Biochemist: The target is a double-stranded DNA-binding protein from a Thermoprotei archaeon: MSEDKSLELLRKKKLLELQMKLLEKQLREKEPKISPKKILESVLTPKAKEILREARRQYPEATERVIEILANYVVEKGIKKIDGVTLYNIFLNLGLPVRIETKIVYKSRGEVKSIRELLKNKED

The starting nanobody, numbered sequentially, is: DVQLVESGGGSVQAGGSLRLSCAASGRTIGIFRMAWFRQAPGKEREFVVAINKLSGATSYADSVKGRFTISVDNAKDTVYLQMNSLKPEDTAVYYCAAFDFDIEGLKLKNYWGLGTQVTVSS

Modelled complex:
């Protein structure tokens, strides 16, 4: 008899706990959320953003999948910063090596200018 | 905390076909590569096929190229191995493997299924 009442109290306590957990979940789902992708952008260094831009150019569909993976990891693990070397290695280990174009410098009369600087002028 | 469950194994005569499935459950969002390995009695486990779920790239062992095809159903987190023109030499326990990248440690994490038996008789 007292065992039956104790078991019933345990069931009621457990049910209340489950109801409270479900309510907490529903309230979290209704609140506005910052997109994981925006959080990812906030932790990328300028060099990492350059790597990501190149990855999107070279692997458009795969990179969107990688962005989803990274955004989930950043939120789940509370990652605060991803630099360019780290992002480069992440893509490499995922089988998506990001090729960084070798800059060709033209040397004339002792001056050295990057191809990037020449292209900025659009004087071709 | 990924679980892999293989199915579709069984017995078949030489020249026949089987389709293996590997269903992944748990935290699967980071799984980027899946593969099949096999182990015949008294032999070491050997690579059969892999697919990179991000790029779609596939890699097949020479012994199965042209006969086996890997595919994925991302909606079900399931990969399939279509095995055609089966030979007695394909008799083995087939294991599914999944690869997750842990970005905190820049390390790969591996997950293995328990395997499914494939028996090909003459």
């Amino acid at each position: 008899m007292s065992e039956d009442k104790s078991l019933e109290l345990l069931r009621k306590k457990k049910l209340l706990e489950l109801q409270m957990k479900l309510l907490e979940k529903q309230l979290r789902e209704k609140e506005p959320k910052i997109s994981p992708k925006k959080i990812l952008e906030s932790v990328l260094t300028p060099k990492a953003k350059e790597i990501l831009r190149e990855a999107r150019r070279q692997y458009p569909e795969a990179t969107e999948r990688v962005i989803e993976i990274l955004a989930n990891y950043v939120v789940e693990k509370g990652i605060k910063k991803i630099d360019g070397v780290t992002l480069y290695n992440i893509f490499l280990n995922l089988g998506l090596p990001v090729r960084i174009e070798t800059k060709i410098v033209y040397k004339s009369r002792g001056e050295v200018k990057s191809i990037r600087e020449l292209l900025k002028n659009k004087e071709d | 905390d990924v679980q892999l469950v293989e199915s579709g194994g069984g017995s078949v005569q030489a020249g026949g076909s089987l389709r293996l499935s590997c269903a992944a459950s748990g935290r699967t969002i980071g799984i980027f590569r899946m593969a099949w390995f096999r182990q015949a009695p008294g032999k070491e486990r050997e690579f059969v096929v892999a697919i990179n779920k991000l790029s779609g790239a596939t890699s097949y062992a020479d012994s199965v190229k042209g006969r086996f095809t890997i595919s994925v159903d991302n909606a079900k987190d399931t990969v399939y191995l279509q095995m055609n023109s089966l030979k007695p030499e394909d008799t083995a326990v087939y294991y599914c493997a999944a690869f997750d990248f842990d970005i905190e440690g820049l390390k790969l994490k591996n997950y293995w299924g328990l395997g499914t038996q494939v028996t090909v008789s003459s």

All structures and binding effects discussed here are computed predictions rather than measurements.

What happens with the nanobody mutations p.Phe101Gln and p.Leu106Val?

Structural biologist: In CDR3, Phe101 rests against target Ile90, Asn93 and Leu94, its backbone hydrogen-bonding to Tyr73, while Leu106 grazes target Ile90. The variant is expected to be a weaker binder than the start, which remains the reference. It has no reliable pose, so lost aromatic packing is only a possible cause.

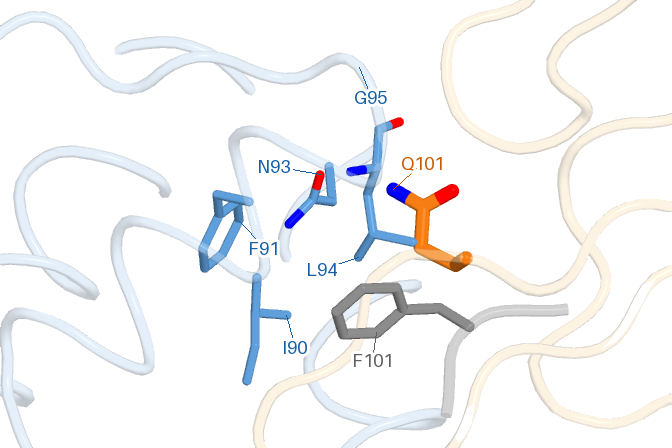
p.Phe101Gln is overlaid on the reference pose near target Ile90, Asn93 and Leu94, with the old side chain gray, the new orange and target residues blue. Throughout, dashed lines are the polar contacts of just the one model drawn; only those that persist from model to model count as bonds in the text.

Biochemist: And p.Leu106Val alone?

Structural biologist: Leu106 has just that glancing contact with target Ile90. Again we expect a weaker binder. The pose is uncertain, and so slight a contact hardly explains the loss.

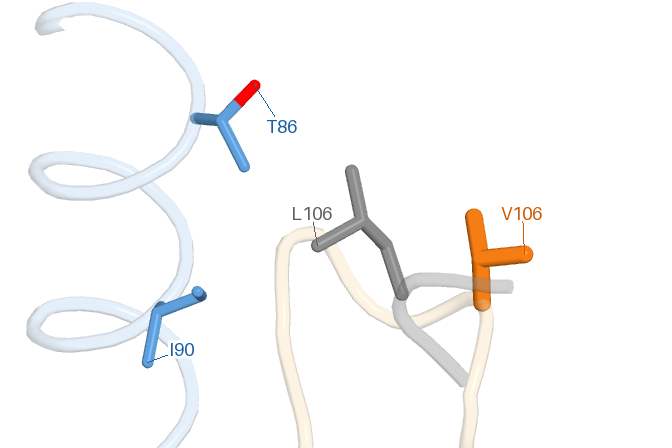
p.Leu106Val is overlaid on the reference pose near target Thr86 and Ile90.

Biochemist: What about p.Asn52Leu in CDR2?

Structural biologist: Asn52 hydrogen-bonds to the backbone of target Leu94. Leucine is expected to give a weaker binder. No dependable pose emerges, but a hydrocarbon side chain cannot make that bond, which probably matters.

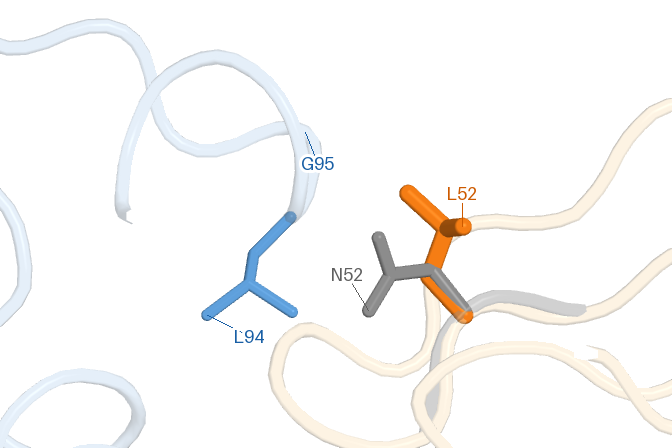
p.Asn52Leu is overlaid on the reference pose near target Leu94 and Gly95.

Biochemist: How does p.Ile103Leu fare?

Structural biologist: Ile103, in CDR3, nestles against target Leu70, Tyr73 and Ile90. Predicted binding is about the same, so isoleucine stays. Leucine touches the same residues, suggesting that this hydrophobic patch accepts either shape.

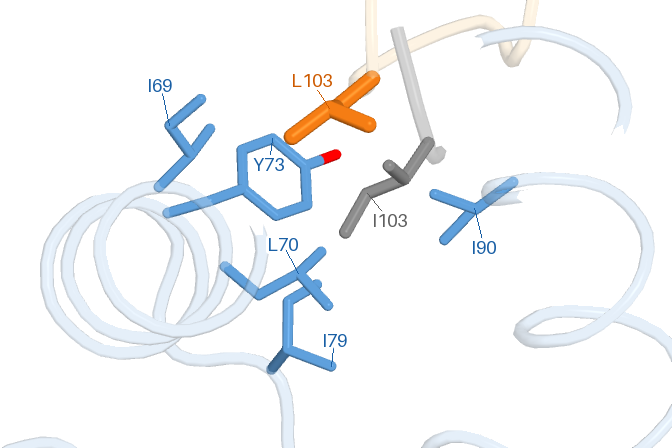
p.Ile103Leu appears with target Leu70, Tyr73 and Ile90.

Biochemist: What if p.Phe32Trp and p.Leu108His come together?

Structural biologist: Phe32 in CDR1 lies against target Leu94, and Leu108 in CDR3 brushes target Asn93. This variant is expected to be a much stronger binder and becomes the reference. Trp32 still covers target Leu94, His108 packs against and hydrogen-bonds to target Asn93, and binder Leu54 gains a backbone hydrogen bond to target Arg65. The broader ring and the polar contact could both contribute.

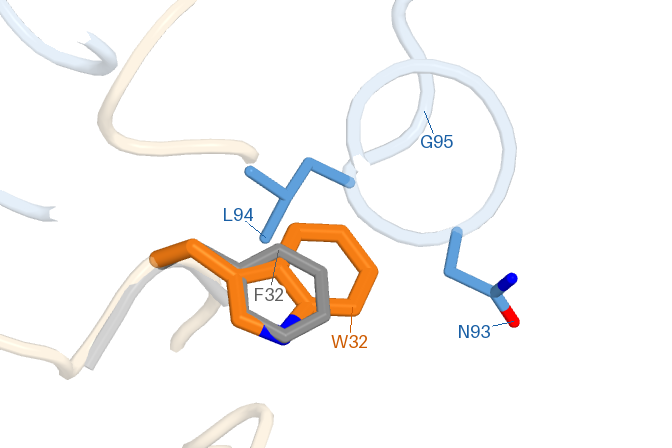
p.Phe32Trp appears with target Asn93, Leu94 and Gly95.

Biochemist: And the reversion p.Trp32Phe, keeping His108?

Structural biologist: That takes the indole off target Leu94. A much weaker binder is expected, with no trustworthy pose. His108 alone therefore cannot sustain the gain, and tryptophan's larger surface seems important.

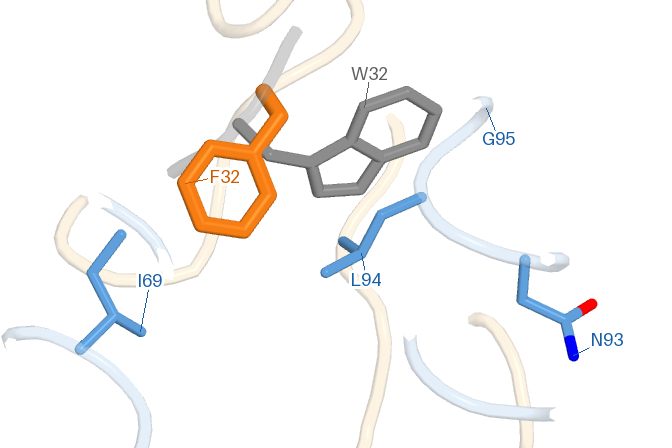
p.Trp32Phe appears with target Asn93, Leu94 and Gly95.

Biochemist: What does p.Leu54Arg do?

Structural biologist: Besides its backbone bond, Leu54 in CDR2 sits against target Arg65, Leu94 and Leu96. Arginine is expected to make a much weaker binder. Its placement is unresolved, but a long cation plausibly suits neither the target's leucines nor its arginine.

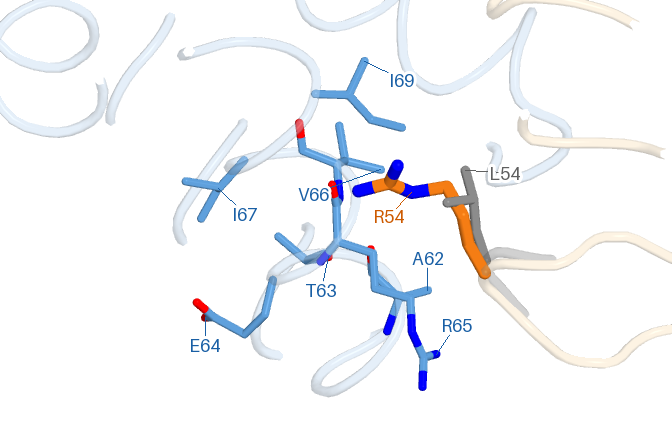
p.Leu54Arg is overlaid on the reference pose near target Ala62, Arg65 and Val66.

Biochemist: How about p.Gly30Asp with p.Ser55Asn?

Structural biologist: Gly30 in CDR1 skims target Ile69, and Ser55 in CDR2 skims target Ala62 and Leu96. We expect a much weaker binder. Asn55 hydrogen-bonds to the target's Gly95 backbone and meets its Leu96, but Asp30 approaches target Glu76. Among other shifts, binder Leu54 loses its backbone bond. Repulsion between the acids may contribute, though neither mutation is isolated.

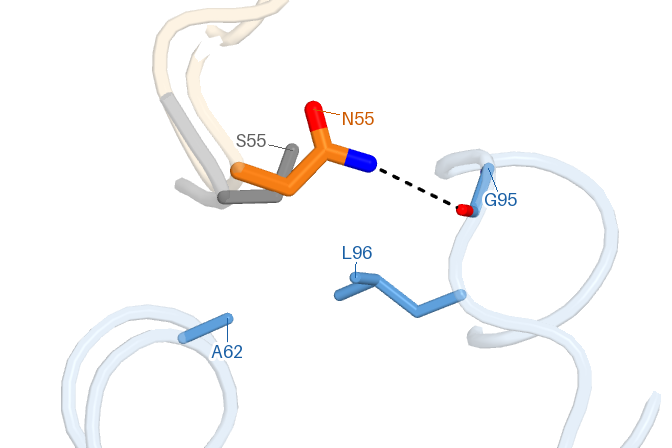
p.Ser55Asn appears with target Ala62, Gly95 and Leu96.

Biochemist: And p.Trp32Leu with p.Leu54Ile?

Structural biologist: Both original residues contact target Leu94, and Leu54 also reaches target Arg65 and Leu96. The pair is expected to yield a much weaker binder, without a settled pose. Losing the ring or moving the side-chain branch could spoil the fit, although both positions stay hydrophobic.

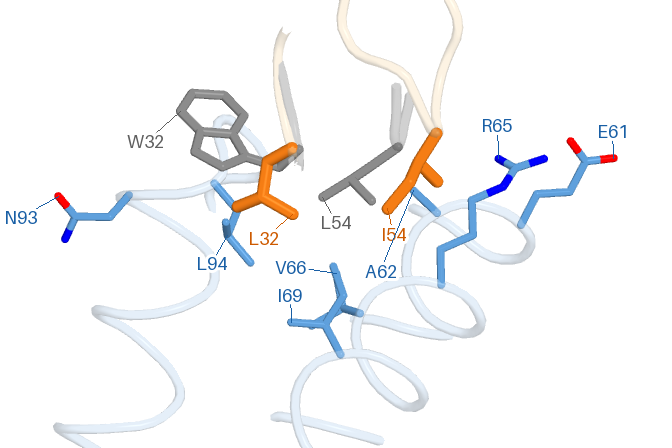
p.Trp32Leu and p.Leu54Ile are overlaid on the reference pose near target Arg65, Val66 and Leu94.

Biochemist: What comes of p.Asn52Asp plus p.Glu104Lys?

Structural biologist: Asn52 bonds to the target's Leu94 backbone, while Glu104 in CDR3 leans on target Tyr73. The expectation is a much weaker binder, with no clear pose. Aspartate lacks asparagine's hydrogen-bond donor, but the charge reversal could also be responsible.

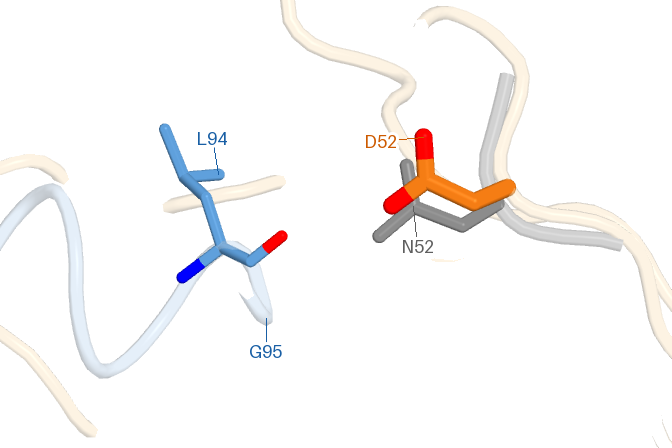
p.Asn52Asp is overlaid on the reference pose near target Leu94 and Gly95.

Biochemist: What about p.Ile29Tyr?

Structural biologist: Ile29, in CDR1, touches target Glu68 and Asn72. With tyrosine, the nanobody is expected to be a much stronger binder, and this becomes the reference. Tyr29 lies along target Asn72, Tyr73 and Glu76, hydrogen-bonding to that glutamate. Binder Phe101 trades target Asn93 for Ile69, Leu70 and Tyr73. Fuller coverage of this helix apparently outweighs the loss of binder His108's hydrogen bond and Ile103's contact with target Leu70.

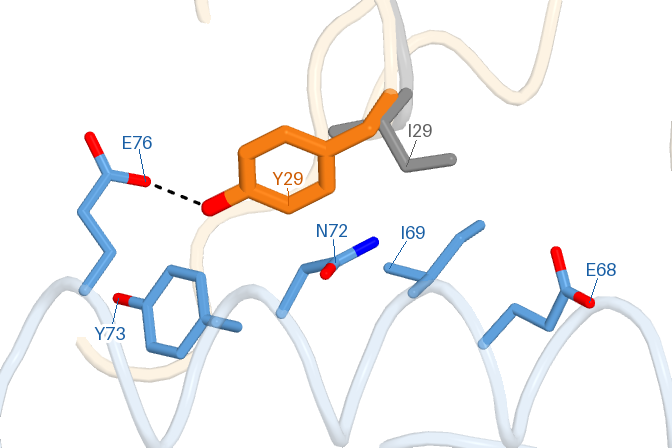
p.Ile29Tyr appears with target Asn72, Tyr73 and Glu76.

Biochemist: And next door, p.Gly30Pro?

Structural biologist: Gly30 only just reaches target Ile69. Proline is expected to produce a much weaker binder. No convincing pose results; perhaps the loop needs glycine's flexibility or small size.

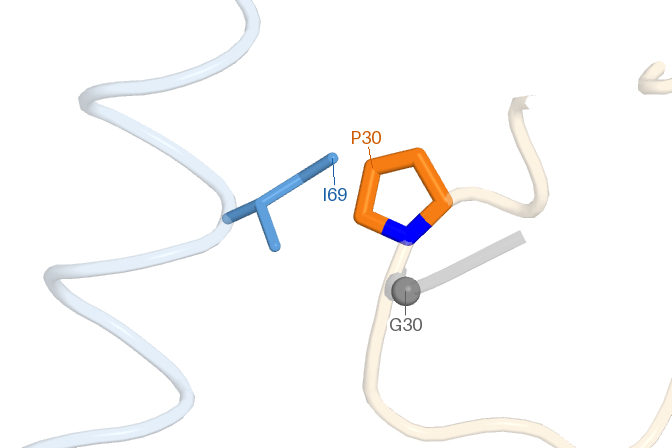
p.Gly30Pro is overlaid on the reference pose near target Ile69.

Biochemist: How does p.Leu54Glu compare?

Structural biologist: Leu54 still contacts target Arg65, Leu94 and Leu96. Here a much weaker binder is expected, and the pose is indeterminate. Glutamate could in principle pair with the arginine, but both charges fare poorly, so the site probably needs leucine's nonpolar packing.

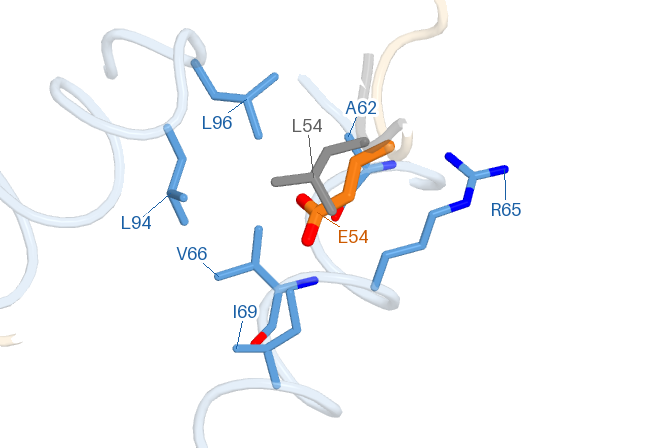
p.Leu54Glu is overlaid on the reference pose near target Arg65, Leu94 and Leu96.

Biochemist: What does p.Asn110Gln do?

Structural biologist: Asn110, in CDR3, has no persistent target contact. The variant is expected to be a stronger binder and takes over as the reference. Gln110 has none either, so the contacts leave this gain unexplained.

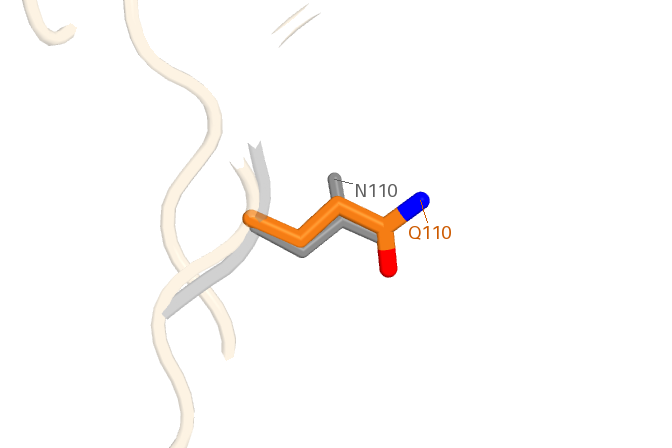
p.Asn110Gln appears with no target residue close enough to draw.

Biochemist: And p.Phe101Tyr?

Structural biologist: Phe101 now sits among target Ile69, Leu70, Tyr73, Ile90 and Leu94. Adding the hydroxyl is expected to make a much weaker binder. The ring keeps target Ile90 and Leu94 and gains Asn93, but leaves Ile69, Leu70 and Tyr73. This largely nonpolar pocket probably accommodates a hydroxyl poorly.

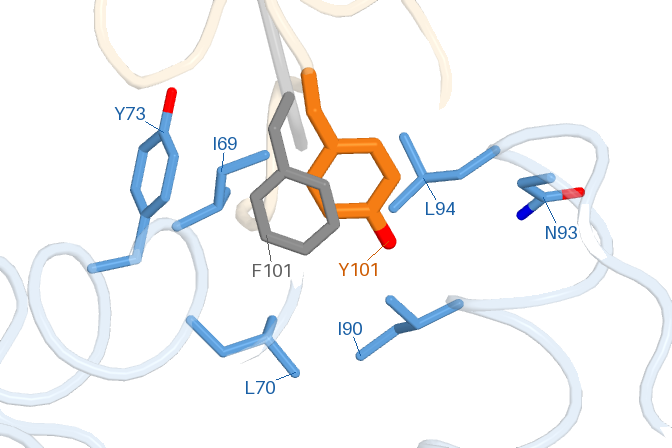
p.Phe101Tyr appears with target Ile69, Leu70, Tyr73, Ile90 and Leu94.

Biochemist: What happens with p.Arg27His?

Structural biologist: Arg27, in CDR1, forms a salt bridge with target Glu76, although target Lys77 is close. We expect a weaker binder. His27 makes a hydrogen bond to that glutamate instead, while binder Tyr29 loses its own and shifts from target Asn72 to Lys77. The charge pair seems worth the nearby repulsion.

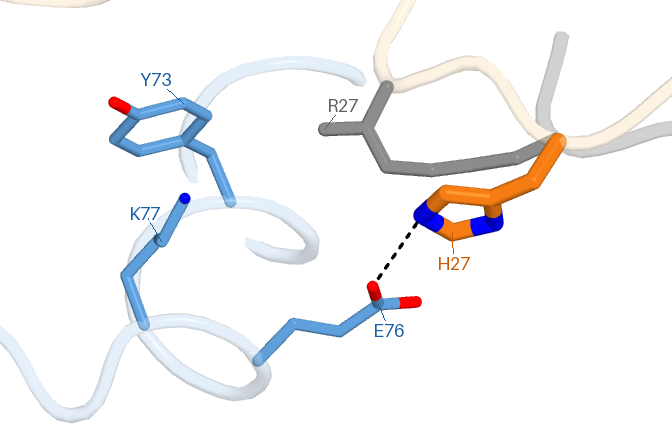
p.Arg27His appears with target Tyr73, Glu76 and Lys77.

Biochemist: How about p.Tyr29Trp with p.Glu104Asp?

Structural biologist: Tyr29 spans target Ile69, Asn72, Tyr73 and Glu76, while Glu104 now grazes target Asn93. An about equally strong binder is expected, so the reference stands. Trp29 keeps the packing without the hydrogen bond, and Asp104 makes no lasting contact. The larger ring may compensate, though the mutations could also offset each other.

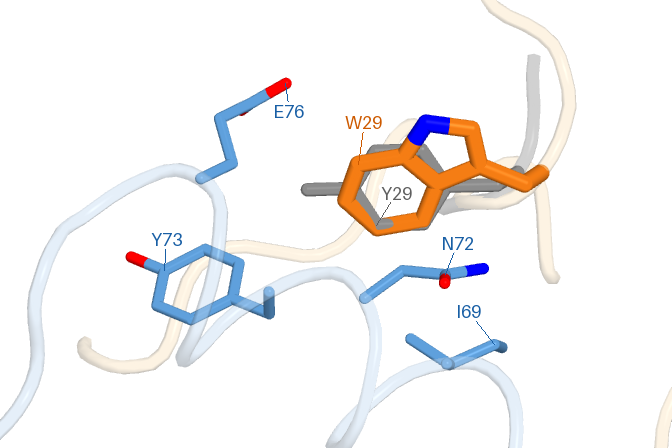
p.Tyr29Trp appears with target Ile69, Asn72, Tyr73 and Glu76.

Biochemist: And p.Glu104Ile?

Structural biologist: Glu104 has only that light touch on target Asn93. This variant is expected to be a much weaker binder. Ile104 reaches target Ile79, but binder Ile103 loses target Thr86. The new contact may pull the loop out of position.

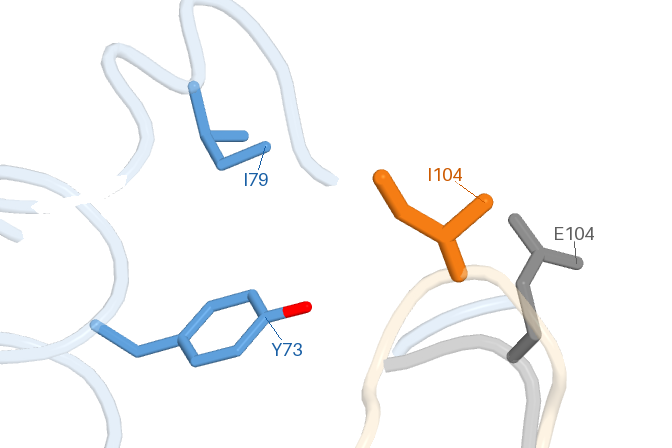
p.Glu104Ile appears near target Tyr73 and Ile79, with the reference overlaid on the variant's pose.

Biochemist: Which design comes out best overall?

Structural biologist: The one carrying p.Ile29Tyr, p.Phe32Trp, p.Leu108His and p.Asn110Gln. It is expected to be a much stronger binder than the start, and its interface is confidently modelled: DVQLVESGGGSVQAGGSLRLSCAASGRTYGIWRMAWFRQAPGKEREFVVAINKLSGATSYADSVKGRFTISVDNAKDTVYLQMNSLKPEDTAVYYCAAFDFDIEGLKHKQYWGLGTQVTVSS

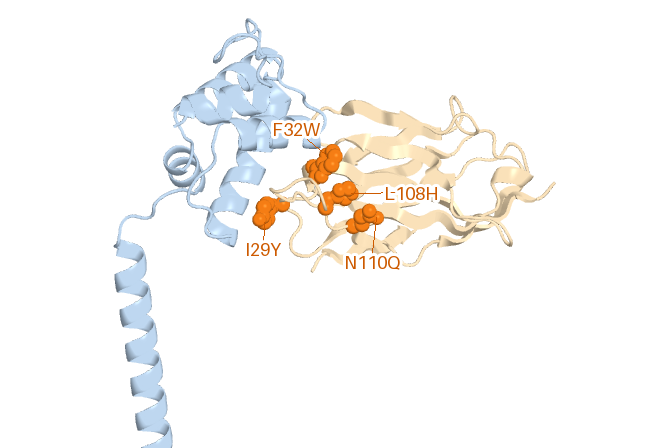
The final complex shows the target in pale blue and the binder in pale orange, with mutated side chains as orange spheres.

Biochemist: So what does this target want from a binder?

Structural biologist: The predictions favor a hydrophobic core, with binder Phe101 and isoleucine or leucine at 103 against the target helices bearing Tyr73 and Ile90. Around target Leu94, they favor a broad tryptophan at binder position 32, leucine at 54 and a hydrogen-bonding asparagine at 52. Near target Glu76, they prefer a large aromatic at binder position 29 and a salt-bridging arginine at 27.

They also favor binder Gly30, Leu106 and Gln110 despite little or no direct contact, and probably an acidic residue at 104. His108 is retained, but its own contribution is uncertain. The mutations to avoid put a charge at 54, a hydroxyl on the ring at 101, a smaller side chain at 32, proline at 30 or isoleucine at 104.